# Side-chain changes in a minibinder against L-dopachrome isomerase

The target was L-dopachrome isomerase from Agaricomycetes.

Target sequence: MPALVITTNVKVPDIRVFIVEFSKFAAETLSKPEQYISVSYNYDENLSFHGTFDPAFLMVITSLNNINPEANEKYSKAFFGHFKERLGVPGERGYITFYDPGLAYLGHKATTFQTLFGS

Starting binder sequence: GPTPEERQAAIEAGERALEMLKNFRNANGMLRAHEAEIARKGSMSEPDREELDYLQDETTAAEEVFKGALKRMSPLELEAYRKALAASN

Backbone model:
């Protein structure tokens, strides 16, 4: 269920290798089964951040039942640390959106999680 | 003794483990609440089963993440974790 969408102006040698490693890191960081995780890595050489094209990233994390201010602080530290290590992006050059849409606002299997779980 | 850098890294490791514990407690709480609701109803529908399996998978993964973090801890990191846990209670 957690879906992580990355947009960055940093190119990596092998996107699939990055994604395989990132998927495991995300599962550990979010404490969610990797089998429920989806990751998208979108290379955009034209991404600007604070008016420049130096290394930067944007990420949207959509996840159910584990998004809250206290947890988000720890997630942010972990993900920014990972991006600095793997992409060379400094902490001031990225934004992460933490979003819990609720069961009725997340589609899966041609319906919503609210319907799937009988809520 | 440990350097300032080692002490700071241990504090951060302890805080991560405490967050993993909170994630496990949250997942387990949702699982137990769902089990109690099924018991109160006296029956389990297909949606009830689907949610039960989902919550079980989440609880198992969160527990494994937390326990794995503790197993990898140095004595310095474990001390920092125990302090963070005590401060949160």
């Amino acid at each position: 269920m957690p879906a992580l969408v990355i947009t960055t102006n940093v190119k990596v040698p092998d996107i699939r290798v990055f994604i395989v490693e990132f998927s495991k890191f995300a599962a550990e960081t979010l404490s969610k089964p990797e089998q429920y995780i989806s990751v998208s890595y979108n290379y955009d050489e034209n991404l600007s951040f604070h008016g420049t094209f130096d290394p930067a990233f944007l990420m949207v994390i959509t996840s159910l039942n584990n998004i809250n201010p206290e947890a988000n602080e720890k997630y942010s530290k972990a993900f920014f640390g990972h991006f600095k290590e793997r992409l060379g992006v400094p902490g001031e050059r990225g934004y992460i959106t933490f979003y819990d849409p609720g069961l009725a606002y997340l589609g899966h299997k041609a319906t919503t999680f609210q319907t799937l779980f009988g809520s | 003794g440990p350097t300032p850098e080692e002490r700071q890294a241990a504090i951060e490791a302890g805080e991560r483990a405490l967050e993993m514990l909170k994630n496990f407690r949250n997942a387990n709480g949702m699982l137990r609440a769902h089990e109690a609701e099924i018991a109160r109803k006296g029956s389990m529908s297909e949606p009830d089963r689907e949610e039960l399996d989902y919550l079980q998978d989440e609880t198992t993964a969160a527990e494994e993440v937390f326990k794995g973090a503790l197993k990898r801890m140095s004595p310095l990191e474990l001390e920092a974790y125990r302090k963070a846990l005590a401060a949160s209670n």

All structures and outcomes described here were computed, and none of the predicted effects on binding has been checked by experiment.

## 1. R16M

R16M gave a large predicted gain over the starting design. Arginine at this position in the binder's first helix had made no lasting contact, whereas methionine lay against target T29 and K74. A flexible, nonpolar side chain probably suited the threonine methyl group and the lysine's carbon chain, and it also removed a positive charge near K74. The change was carried forward.

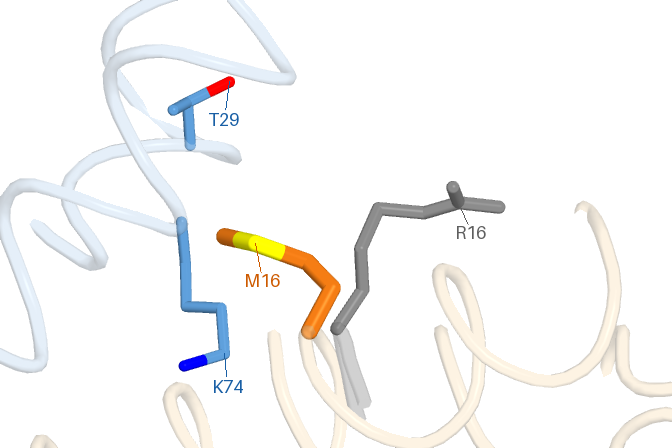
R16M beside target T29 and K74, with the old side chain in gray, the new one in orange and target residues in blue. Here and below, any dashes link polar atoms that lie close in one sampled model; the text follows the consensus of the predictions, so the two can differ.

## 2. N23H

The N23H mutant scored far below the best design so far. In the first helix, binder N23 had hydrogen-bonded to target S31 and Y75. Histidine kept the Y75 bond and touched target S31 and N66, but the S31 hydrogen bond disappeared, as did the packing of binder E15 on target K74 and binder M16 on target T29. The ring may have fitted poorly in a site suited to a small amide.

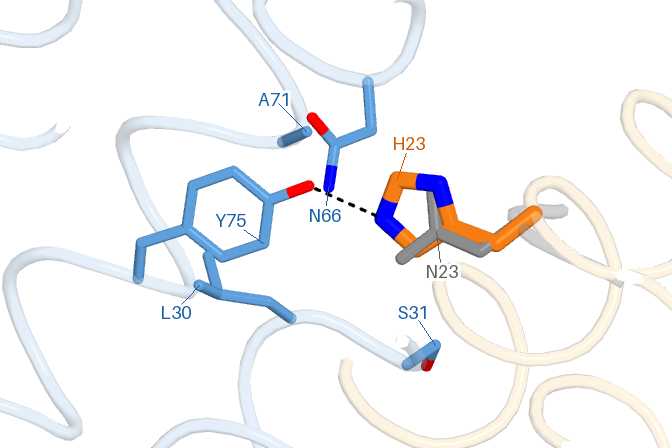
N23H with target S31, N66 and Y75.

## 3. N26S

N26S left the ranking essentially unchanged and was not kept. Binder N26, in the first helix, had formed a hydrogen bond to the backbone of target N65, which the shorter serine hardly reached. That bond apparently contributed little, perhaps because water could satisfy the same groups.

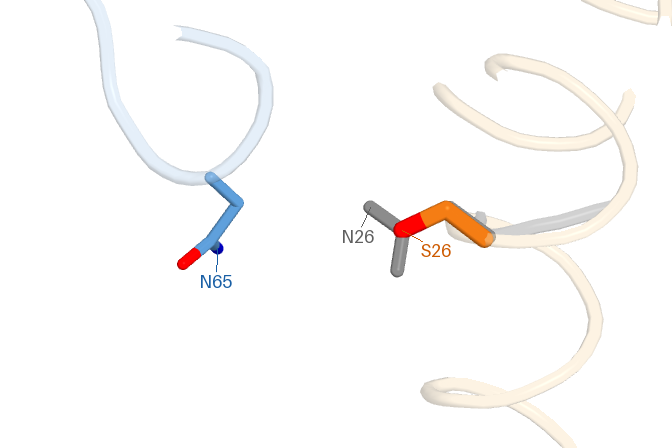
N26S beside target N65.

## 4. E15I

E15I brought a large predicted loss. Both glutamate and isoleucine at this first-helix position rested against target K74, so the contacts did not explain the result. Losing a negative charge near a lysine was one possible cost and adding a stiff, branched side chain was another, but this mutant alone could not separate them.

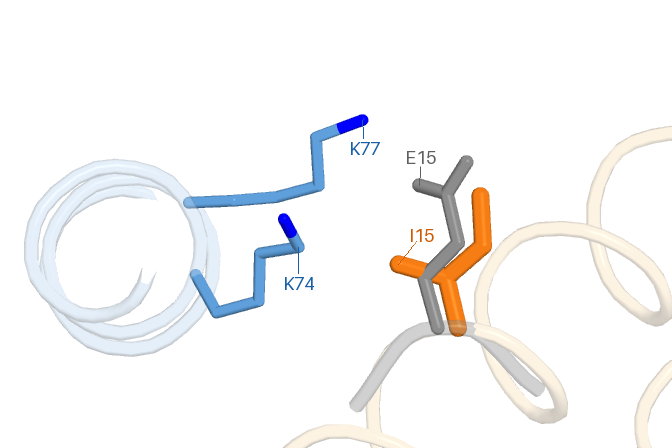
E15I with target K74 and K77.

## 5. E19G

With E19G, the design ranked about level with the best so far, and glutamate was retained. Binder E19 had lain against target A71 and K74 from the first helix, while glycine only grazed K74. Binder E15, M16 and N23 also lost their respective contacts with target K74, T29 and Y75, although binder A61 gained one with target K32. Some of this local network therefore seemed dispensable.

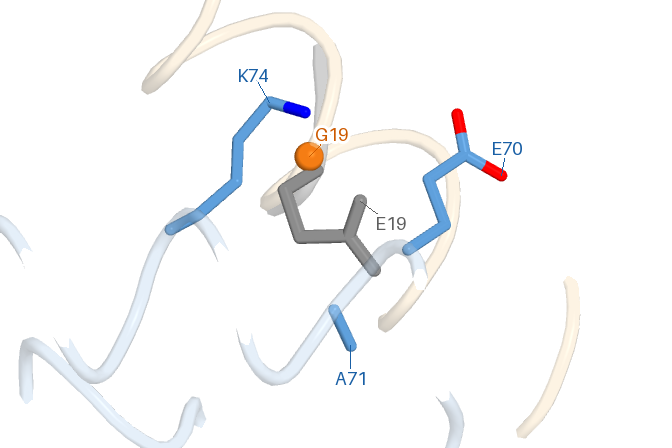
E19G with target E70, A71 and K74.

## 6. Y54I

Y54I ranked far lower than the best design so far. Binder Y54, in the second helix, had nestled against the aromatic target residues Y36 and F117. Isoleucine still touched both and also reached target M1, but binder P47 and E50 lost contact with F117. A branched aliphatic group probably could not stand in for a broad, flat ring in organizing this patch.

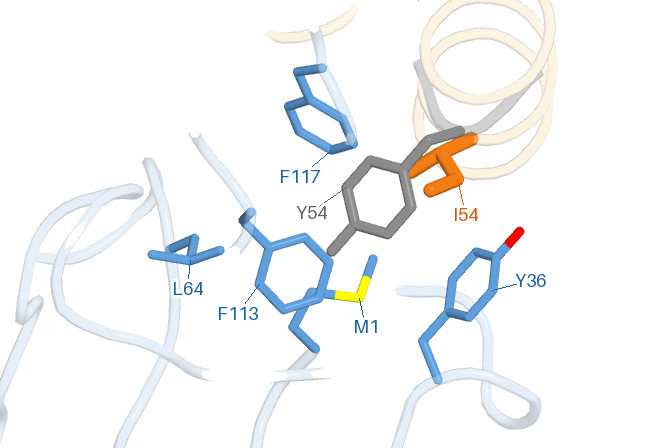
Y54I among target M1, Y36, F113 and F117.

## 7. R72K

R72K produced neither a clear predicted gain nor a loss, and was set aside. Arginine in the binder's second helix had formed a salt bridge with target E28, whereas lysine found no stable partner despite its matching charge. The bridge was evidently worth little, as often happens when charged groups give up water to pair.

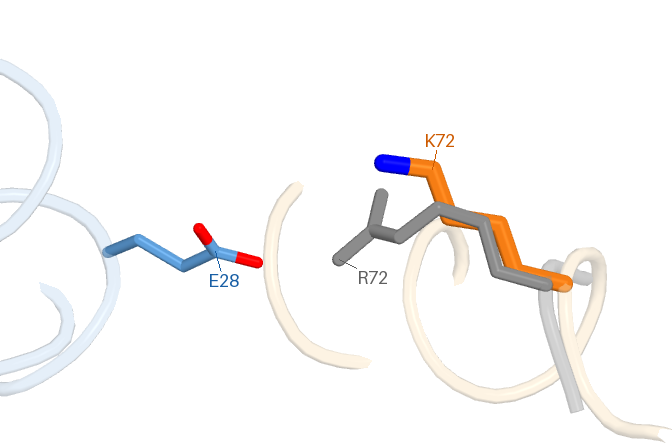
R72K beside target E28.

## 8. A62N

A large predicted loss followed from A62N. Alanine in the binder's second helix had only brushed target S31, and the mutant could not be placed on the target with confidence, leaving no new contacts to interpret. One plausible reading was that this position had no room for a larger, polar side chain.

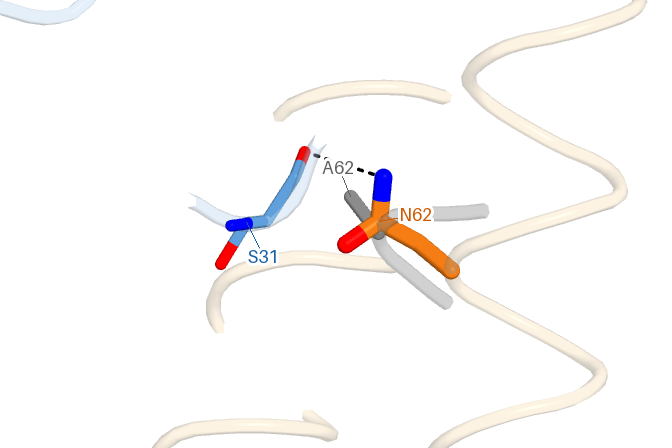
A62N near target S31.

## 9. M16S

M16S scored far below the best design so far. Serine gave up methionine's contacts with target T29 and K74. Along the same helix, binder E15 traded packing for a salt bridge with K74, binder E19 approached the like-charged target E70, and binder N23 lost its bond to target Y75. Since serine is also uncharged, the benefit of methionine probably involved its nonpolar reach and went beyond removing arginine's charge.

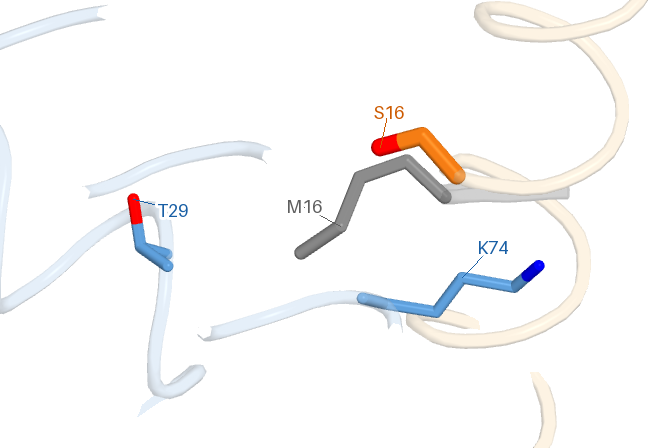
M16S with target T29 and K74.

## 10. E15A

The E15A mutant scored about the same as the best design so far and was not adopted. Alanine kept only a faint contact with target K74, against which glutamate had packed. Neither the charge nor the packing of binder E15 thus appeared essential, suggesting that isoleucine had fared badly because of its own bulk or branching.

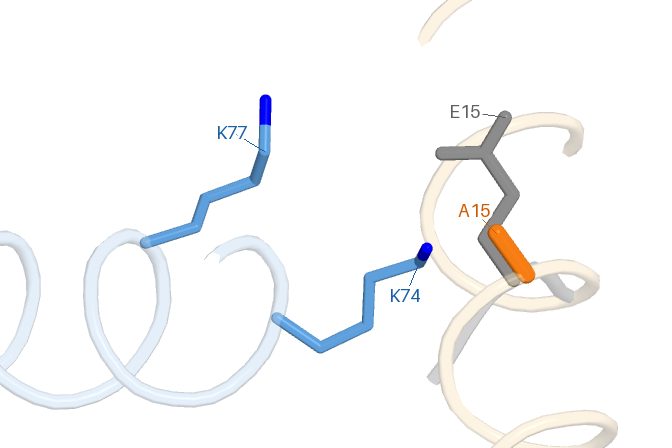
E15A with target K74 and K77.

## 11. E19D

E19D caused a large predicted loss. Aspartate stayed against target K74 but no longer reached A71. Binder M16 and E50 lost their respective packing on target T29 and F117, and binder D57 lost its hydrogen bond to target Q35. Because glycine had been tolerated, shorter reach alone was an unlikely cause. A charge held close to the backbone may instead have disturbed how the binder sat.

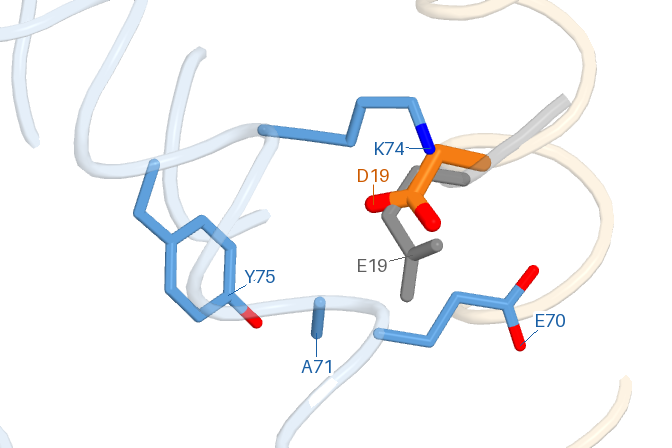
E19D with target E70, A71, K74 and Y75.

## 12. E51K

E51K ranked higher than the best design so far and was carried forward, giving R16M+E51K. At this second-helix position, lysine leaned on target F117 just as glutamate had, and binder Y54 gained contact with target F113. Lysine's long carbon chain and positive charge can both suit an aromatic neighbor, so the gain may have reflected a better fit across this patch.

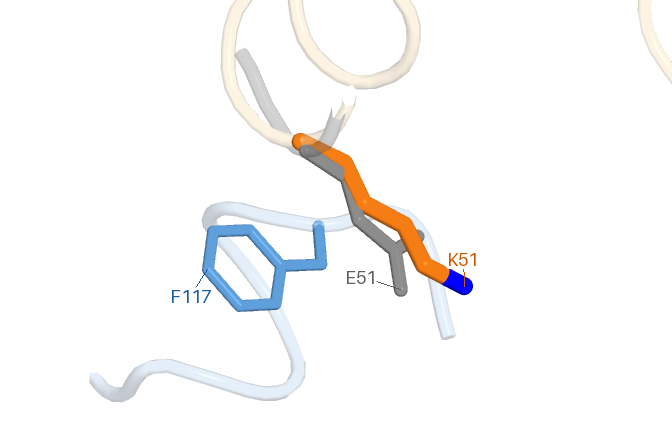
E51K beside target F117.

## 13. M20R

Adding M20R to R16M+E51K gave a predicted loss. Methionine in the binder's first helix had only skimmed target E28 and S31. Arginine formed a salt bridge with E28, and binder E12 gained another with target K77, but binder N23 lost its hydrogen bond to S31. The new ion pairs apparently did not make up for that disturbance.

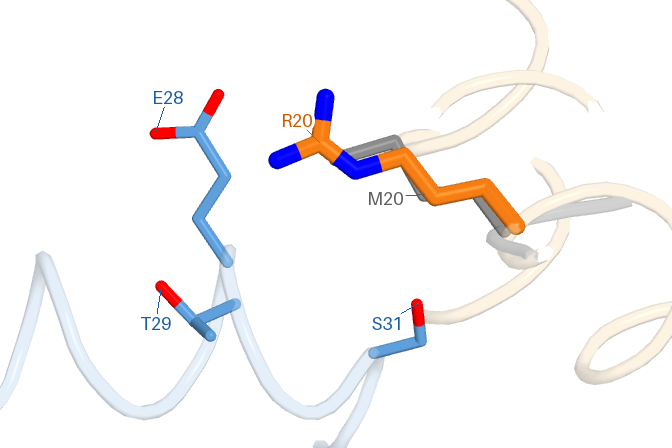
M20R with target E28, T29 and S31.

## 14. M30I

M30I scored below the best design so far. Both side chains met target N65 from the binder's first helix, and the differences lay farther away. Binder K51 gained a hydrogen bond to the backbone of target F117, while binder P47, E50 and Y54 lost packing on target F117, L116 and F113, respectively. The branched residue may have shifted the binder enough to loosen that region.

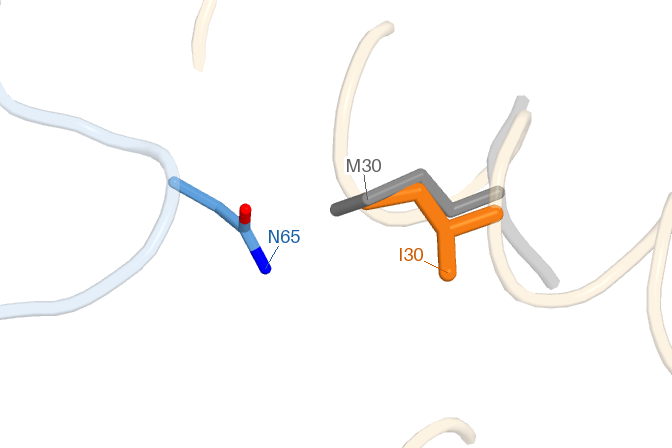
M30I beside target N65.

## 15. N23M

The N23M mutant ranked lower than the best design so far. Methionine lay against target S31 and Y75 but replaced neither of asparagine's hydrogen bonds to them. Among other shifts, binder M16 lost contact with target T29, and binder Y54 with target F113. Filling the space seemed a poor substitute for pairing with the target's hydroxyl groups.

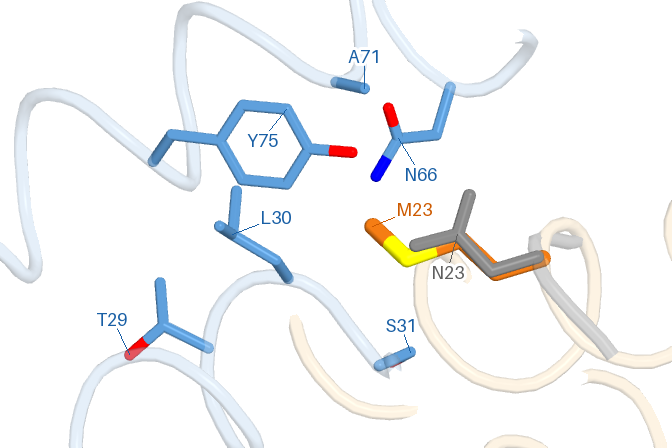
N23M with target T29, S31 and Y75.

## 16. N23V

For N23V, the predicted loss was large. Valine touched target S31 but could not hydrogen-bond to it or to target Y75, and binder Y54 again lost contact with target F113. Valine is shorter than methionine and less favorable in a helix, which might explain its greater cost. Every replacement of binder N23 had forfeited the S31 hydrogen bond.

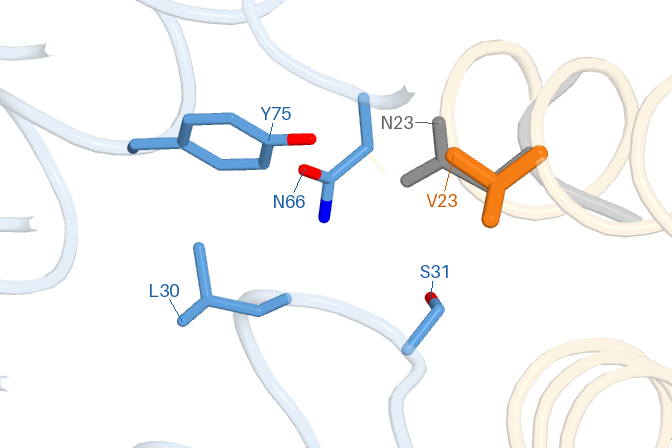
N23V with target L30, S31, N66 and Y75.

## 17. Y54A

Y54A scored far below the best design so far. In that design, binder Y54 packed among target Y36, F113 and F117 and hydrogen-bonded to the backbone of target M1. With alanine, no reliable bound arrangement emerged. Together with Y54I, this suggested that the tyrosine anchored the second helix, although neither mutant separated the role of the ring from that of its hydroxyl.

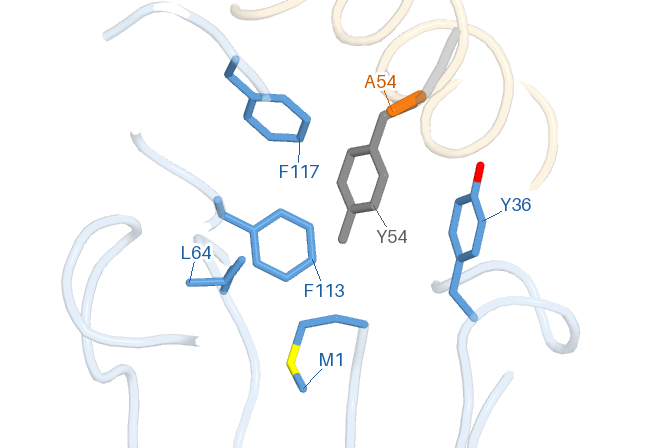
Y54A laid onto the earlier design's pose, with target M1, Y36, F113 and F117.

## 18. E19Y

E19Y led to a predicted loss and was not kept. Glutamate had packed against target A71 and K74 and, in the best design so far, formed a salt bridge with K74. Tyrosine instead touched target K74 and Y75 and hydrogen-bonded to the backbone of target T29. Binder E15, M16 and N23 lost the same contacts as in the neutral E19G mutant, so the cost may have come from accommodating the bulky ring.

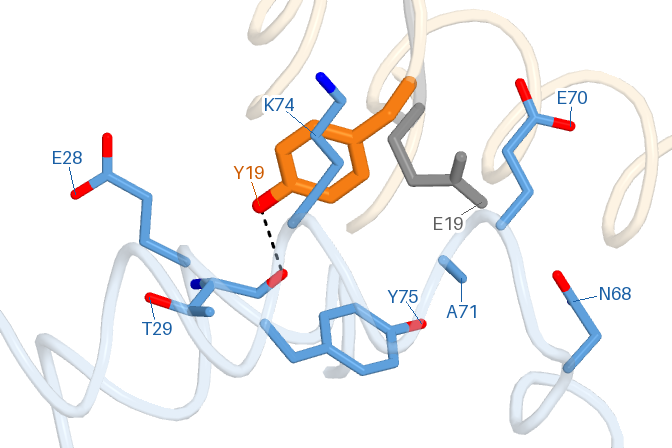
E19Y with target T29, A71, K74 and Y75.

## The final design and what the target favors

The best design overall was R16M+E51K, which ranked far higher than the start and had a confidently predicted interface.

Final binder sequence: GPTPEERQAAIEAGEMALEMLKNFRNANGMLRAHEAEIARKGSMSEPDREKLDYLQDETTAAEEVFKGALKRMSPLELEAYRKALAASN

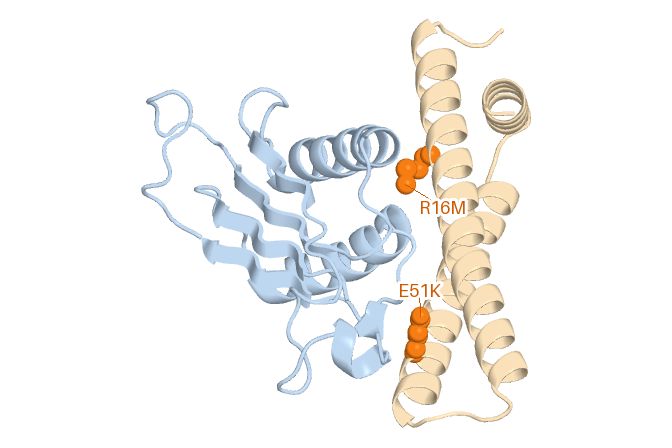
The whole final complex, with the target in pale blue, the binder in pale orange and the side chains changed by R16M+E51K as orange spheres.

On the binder's first helix, the predictions favored a long, flexible, nonpolar side chain at position 16, beside target T29 and K74, and asparagine at position 23 to bond with target S31 and Y75. Methionine was preferred to isoleucine at position 30, against target N65. On the second helix, they favored tyrosine at position 54 among target Y36, F113 and F117, lysine over glutamate at position 51, and the small alanine over asparagine at position 62. Binder D57 bonded to target Q35 and Y36, and binder K22, E50 and E58 paired with target E70, K109 and K32, respectively, but these positions were never varied.

The predictions tolerated the individual binder changes E15A, E19G, N26S and R72K. They disfavored isoleucine at position 15, aspartate or tyrosine at 19, arginine at 20, and every replacement tried for N23 or Y54. A position that could spare its side chain did not necessarily accept a different one, and extra salt bridges appeared to matter less than preserving the packing of binder M16 and Y54 and the hydrogen bond from binder N23 to target S31.